Student: The target is a STAS domain-containing protein from Saccharibacillus.

Target sequence: MTEKYNVEVDRAKKLFIATVGGFFQMSDAEGFALKFMQEGSTIQASEYTLVVDASGLATVKQDLLDMLEQAFQMYMTLGFKKIYMVESKSAITSIQIRKIAEKTHFSGELVKSLDDVK

Starting nanobody sequence: QLQLVESGGGLVQAGGSMRLSCAASRNIADDWMGWHRQAPGKQRELVAKIIGDSINYADSVKGRFTISRDNTKNTVYLQMNSLKVEDTAVYYCAAIVGRSFRFYWGQGTQVTVSS

This is the structural model for those sequences.
């Protein structure tokens, strides 16, 4: 069984790990948003590093790009100690992510793989 | 579709108290609500957040600030006690609508703490 998203909390390493993959529909984006906020309510964000693993994320539909931009704003505003984003392996999606990161003045560090998260 | 209007800011002496209000244009019971602040030359930072019964604070304000919500008035409050000069900032109310990433900001209210 493969989910398009997951959110997990590693309390030992103080990591808040949001994983996204595949082709998102609006319902996937809504489900991810809800899961993210539910898990976020269980922790003090200032003690945690956010890792957004987009390595498996496919091309984002045009009508979801505004929502992706809003997600980037959310990541920066929730008070995490540090933010990492793992770039998508899809060249098109990676371009979409970098363009939105520039537009939002995204403060998180873009990395090539989870192994680069310290 | 969601409008947020902050009020209650102004000038206050260090050690004093102030209460900020954020009036929402519709019901906010199921939304993430938060207060952020931005001091001159600094990044906007989260101060306090509330979703359902869950409340979190930035370490710099813990024990001094209290966030609360009155769903009958669609209003979120930030009670700020023991204010310090470093609390000087524009304070913004923010919301994330329940099952989306749609993020709404108010226009901000200035809080100035003098020594």
């Amino acid at each position: 069984m493969t989910e398009k998203y997951n959110v997990e909390v590693d309390r030992a390493k103080k990591l808040f790990i949001a994983t996204v993959g595949g082709f998102f529909q609006m319902s996937d984006a809504e489900g991810f948003a809800l899961k993210f906020m539910q898990e976020g309510s269980t922790i003090q964000a200032s003690e945690y590093t956010l890792v957004v693993d987009a390595s498996g994320l496919a091309t984002v539909k045009q009508d979801l790009l505004d929502m992706l931009e809003q997600a980037f704003q959310m990541y920066m505003t929730l008070g995490f100690k540090k933010i990492y984003m793992v770039e998508s392996k899809s060249a098109i999606t990676s371009i979409q992510i970098r363009k939105i990161a520039e537009k939002t003045h995204f403060s998180g560090e873009l990395v090539k793989s989870l192994d680069d998260v310290k | 579709q969601l409008q947020l209007v902050e009020s209650g800011g102004g000038l206050v002496q260090a050690g004093g108290s102030m209460r900020l209000s954020c009036a929402a244009s519709r019901n906010i019971a199921d939304d993430w609500m938060g207060w952020h602040r931005q001091a001159p030359g600094k990044q906007r930072e989260l101060v306090a957040k509330i979703i359902g019964d869950s409340i979190n604070y930035a370490d710099s304000v813990k024990g001094r600030f209290t966030i609360s919500r009155d769903n009958t008035k669609n209003t979120v409050y930030l009670q700020m006690n023991s204010l310090k000069v470093e609390d000087t900032a524009v304070y913004y109310c923010a919301a994330i609508v329940g099952r989306s990433f749609r993020f709404y900001w108010g226009q901000g209210t200035q809080v100035t703490v003098s020594s």

Tutor: All structures and outcomes here come from computation, and none has been measured experimentally.

Student: Numbering sequentially along each chain, what does K49S+F101L do to the nanobody?

Tutor: It is predicted to be neutral, so the start remains the running best. S49 in CDR2 makes no consistent contact, while L101 in CDR3 rests against the target's A33, M67, A71 and M74, a nonpolar patch suited to leucine. The start cannot be placed reliably on the target, so there are no earlier contacts to compare.

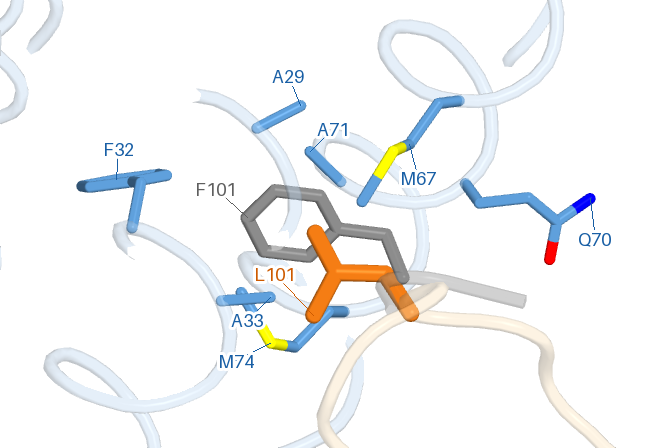
Binder mutation F101L, with the old side chain gray, the new one orange, and target residues including A33, M67, A71 and M74 blue. Here and below, any dashes link polar atoms that lie close in one sampled model; the text counts only contacts that most of the models share.

Student: What about S54R in CDR2?

Tutor: The modelled interface is essentially unchanged. A small hydroxyl side chain becomes long and positively charged, but the binding position stays uncertain.

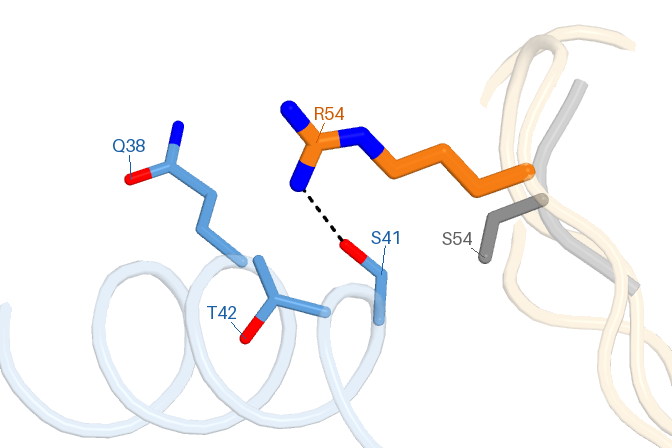
S54R with target residues Q38, S41 and T42.

Student: And S54T+R99W?

Tutor: That pair is predicted to be deleterious. It adds a methyl group in CDR2 and trades a CDR3 charge for a bulky aromatic ring. Neither mutation is isolated, and there are no dependable contacts to explain the loss.

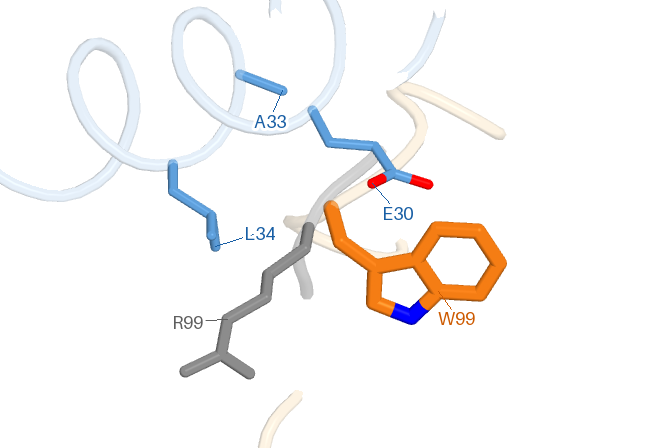
R99W with target residues E30, A33 and L34.

Student: How does Y57Q fare?

Tutor: The prediction is neutral. Glutamine replaces a CDR2 ring with a flexible amide and finds no stable partner on the target.

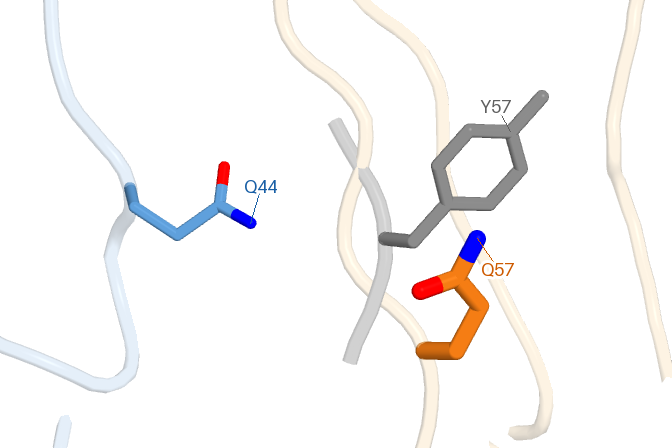
Y57Q with target residue Q44.

Student: What happens with F101I?

Tutor: The modelled interface deteriorates. Isoleucine keeps this CDR3 position hydrophobic but is smaller and branches near the backbone. Shape may therefore matter, though the placement is too uncertain to show how.

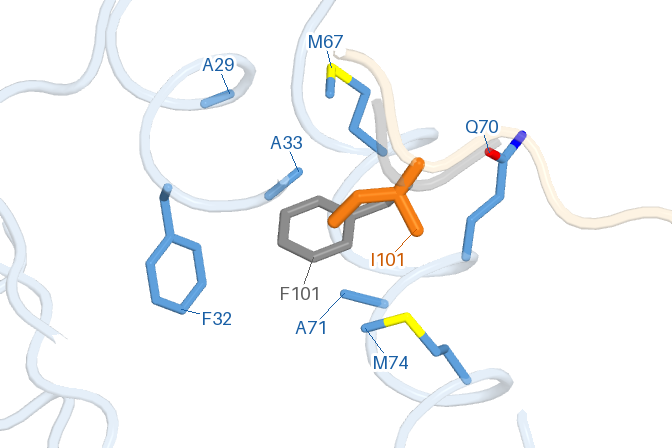
F101I with target residues including F32, A33, M67 and M74.

Student: And N56H+F101Y?

Tutor: Together they are predicted to be deleterious. A CDR2 amide becomes an imidazole, and the CDR3 ring gains a hydroxyl. Without a trustworthy model of the complex, no contact can be blamed.

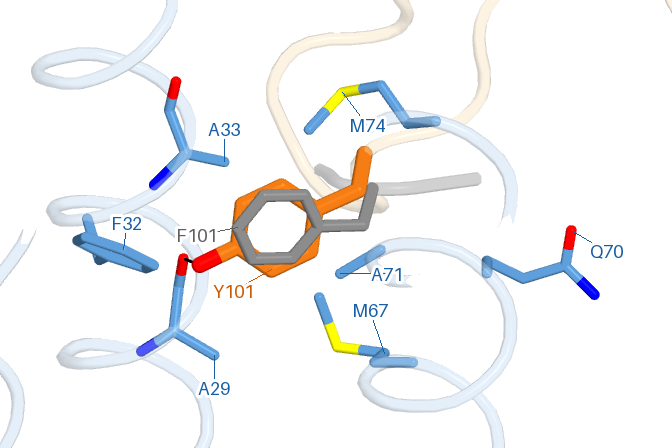
F101Y with target residues including A29, F32, M67 and M74.

Student: What does A58Y do?

Tutor: It leaves the modelled interface about level. Despite the much larger side chain in CDR2, the nanobody still has no well-defined position on the target.

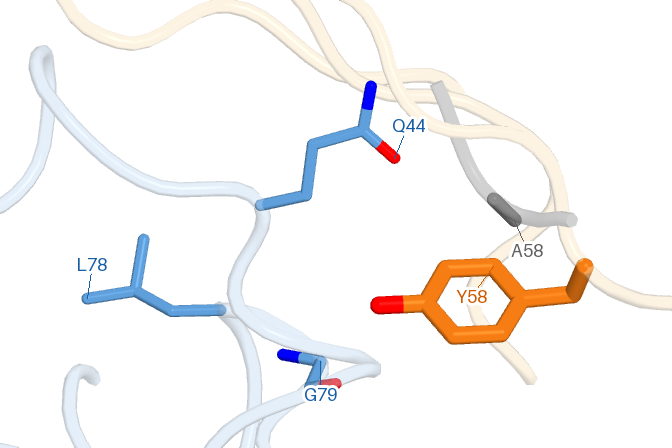
A58Y with target residues Q44, L78 and G79.

Student: How about I51N+F101I?

Tutor: Here the modelled interface deteriorates, again with no reliable placement. I51N makes a hydrophobic CDR2 position polar, but F101I is unfavorable alone, so the asparagine's share is unknown.

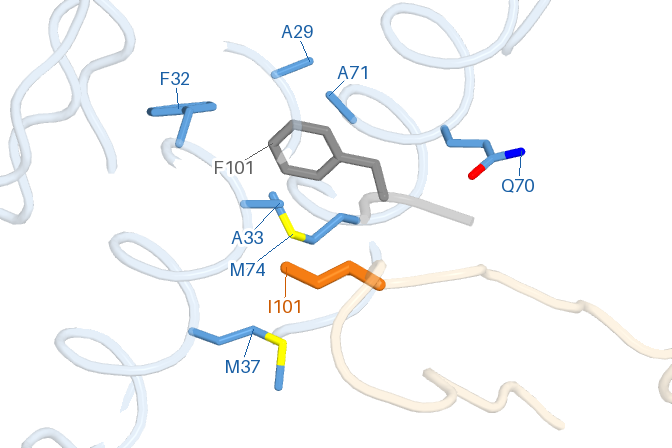
F101I with target residues including F32, A33, M37 and M74.

Student: What does F101Y do by itself?

Tutor: It is predicted to be deleterious. The only addition is a hydroxyl, suggesting that extra polarity or length is unwelcome here, although no firm contacts confirm it. It could also account for the result of N56H+F101Y.

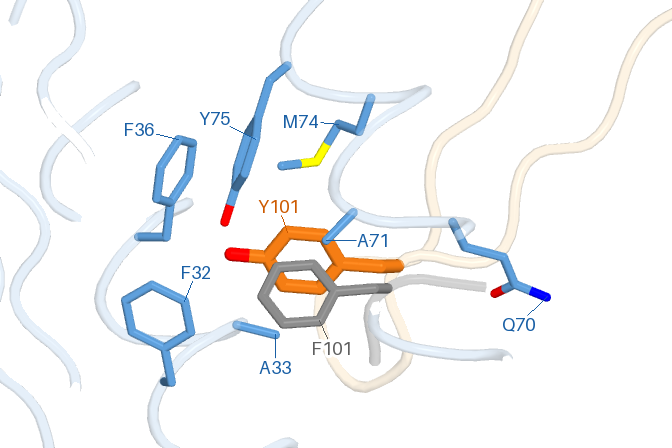
F101Y with target residues including F32, F36, M74 and Y75.

Student: And W32S+F101Y?

Tutor: The modelled interface deteriorates relative to the start, which is still the running best. Serine removes a broad aromatic surface from CDR1, but with F101Y present and the geometry unresolved, its own effect is unclear.

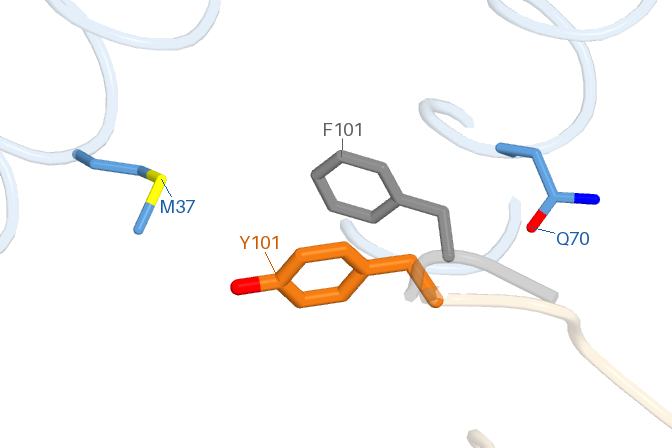
F101Y with target residues M37 and Q70, the old binder superimposed on the new pose.

Student: What comes of I51L+F103V?

Tutor: The modelled interface improves greatly, and this design becomes the running best. The nanobody now has a defined position: L51 in CDR2 lies against the target's M37 and S41, and V103 in CDR3 against its M74 and T77. Both mutations keep hydrophobic character while changing shape, so they may fit these helical surfaces more easily. They arrive together, so neither gets individual credit.

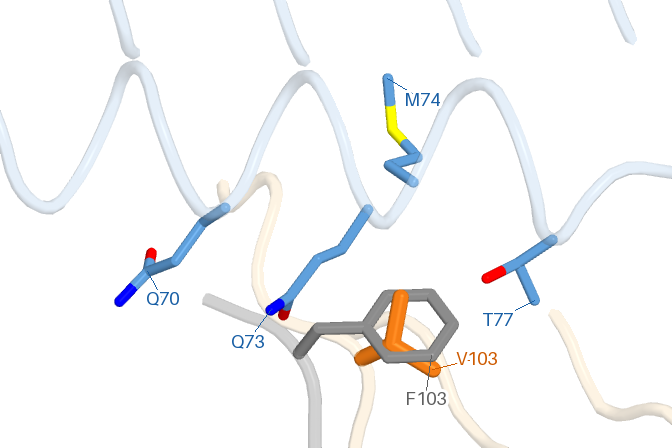
F103V with target residues Q70, Q73, M74 and T77.

Student: Building on that pair, what does R99I+R102H do?

Tutor: It is predicted to be deleterious, so both CDR3 arginines stay. R99 touches the target's E30, and isoleucine touches both E30 and L34. At binder position 102, histidine keeps the contact with target Q70 and adds a hydrogen bond. Elsewhere, the binder's I96 and V103 gain target T77 and Q73 respectively, while its F101 loses target A29. That loss, or removing positive charge near E30, may outweigh the gains, but the contacts do not settle it.

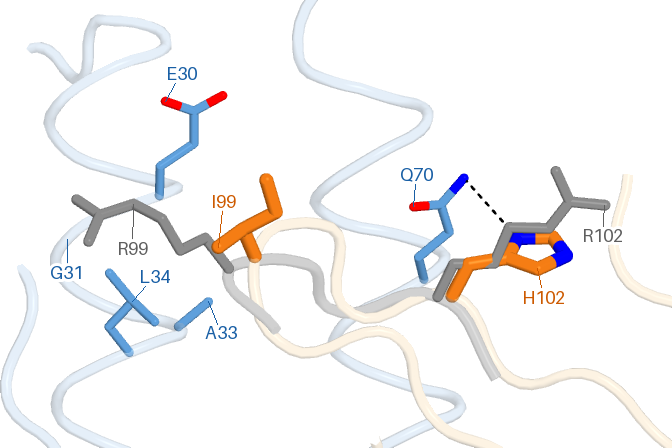
R99I+R102H with target residues including E30, L34 and Q70.

Student: What about G98Y?

Tutor: It is predicted to be strongly beneficial and joins I51L+F103V in the running best. This CDR3 glycine has no consistent contact, whereas tyrosine leans on L34 in a target helix. The binder's I96 also gains target T77 and its V103 gains Q73, although its L51 leaves S41. The ring probably helps by covering the nonpolar leucine, and replacing glycine may also steady the loop.

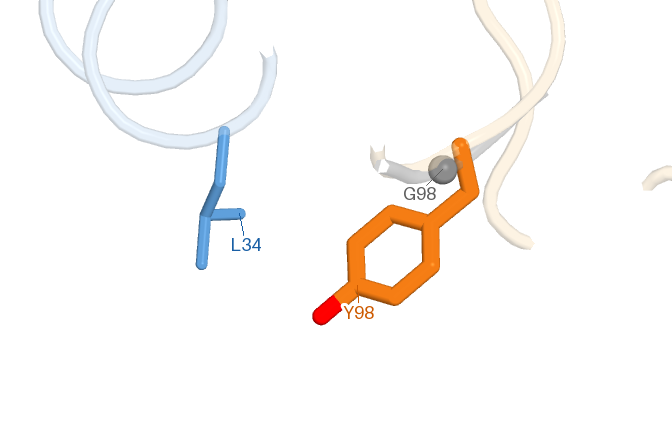
G98Y with target residue L34.

Student: How does that design respond to N56P?

Tutor: The modelled interface deteriorates sharply. Both asparagine and proline touch Q44 in a target loop, but the binder's S54 loses its hydrogen bond to the backbone of target S41. Proline's rigid ring may bend CDR2 away from the shape that bond needs. N56 stays.

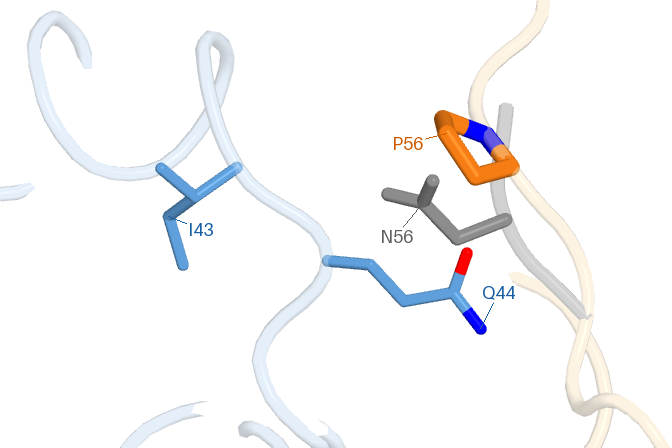
N56P with target residues I43 and Q44.

Student: And V103P?

Tutor: This mutation is predicted to be strongly deleterious and is not kept. Valine meets the target's Q73, M74 and T77, while proline retains only Q73. The two are similar in size, so the cost plausibly comes from lost packing against the helix and a constrained CDR3 backbone.

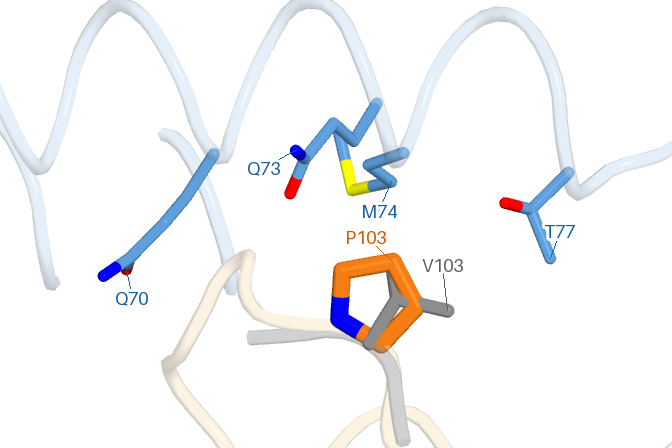
V103P with target residues Q70, Q73, M74 and T77.

Student: What does F101Y do in the current running best?

Tutor: The modelled interface deteriorates. Phenylalanine nestles among the target's A29, F32, A33, M67, Q70, A71 and M74. Tyrosine keeps those neighbors and adds a hydrogen bond to the A29 backbone, while the binder's L51 regains target S41. Contacts alone do not explain the decline. Burying a hydroxyl in this largely nonpolar pocket may cost more than the bond repays.

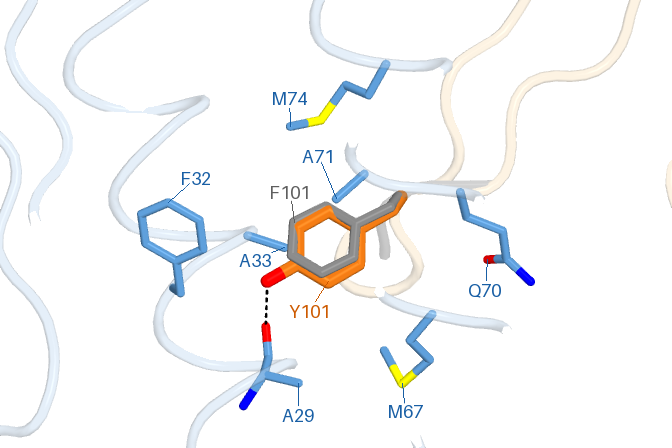
F101Y with target residues including A29, F32, M67 and M74.

Student: Which design is best overall?

Tutor: The one carrying I51L+G98Y+F103V, whose modelled interface is confident and greatly improved over the start.

Its sequence: QLQLVESGGGLVQAGGSMRLSCAASRNIADDWMGWHRQAPGKQRELVAKILGDSINYADSVKGRFTISRDNTKNTVYLQMNSLKVEDTAVYYCAAIVYRSFRVYWGQGTQVTVSS

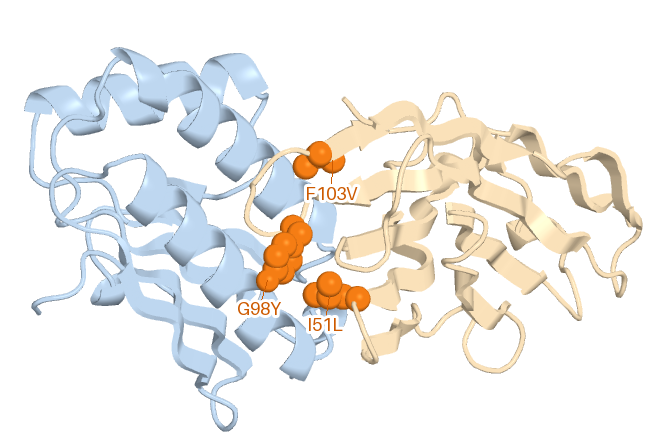
The whole final complex, with the target pale blue, the binder pale orange and the side chains that differ from the start as orange spheres.

Student: So what does this target want from a binder?

Tutor: The predictions favor hydrophobic packing on its helices, led by CDR3. Binder position 101 suits phenylalanine in the nonpolar pocket. Leucine is neutral there alongside K49S, but only the starting background is tested. Tyrosine at binder position 98 covers target L34, and valine at 103 with leucine at 51 is favored as a pair, reaching target M74 and M37 respectively. The binder's W32 and I96 add packing on target M37, T77 and L78.

Hydrogen bonds complete the modelled interface, from the binder's H36 and S54 to the target backbone at T77 and S41, and from the binder's Y57 backbone to target Q44.

The predictions argue against proline at binder positions 56 or 103, isoleucine or tyrosine at 101, and R99I+R102H. They favor side chains whose shape and polarity match the site, and an extra hydrogen bond alone is no assurance of improvement.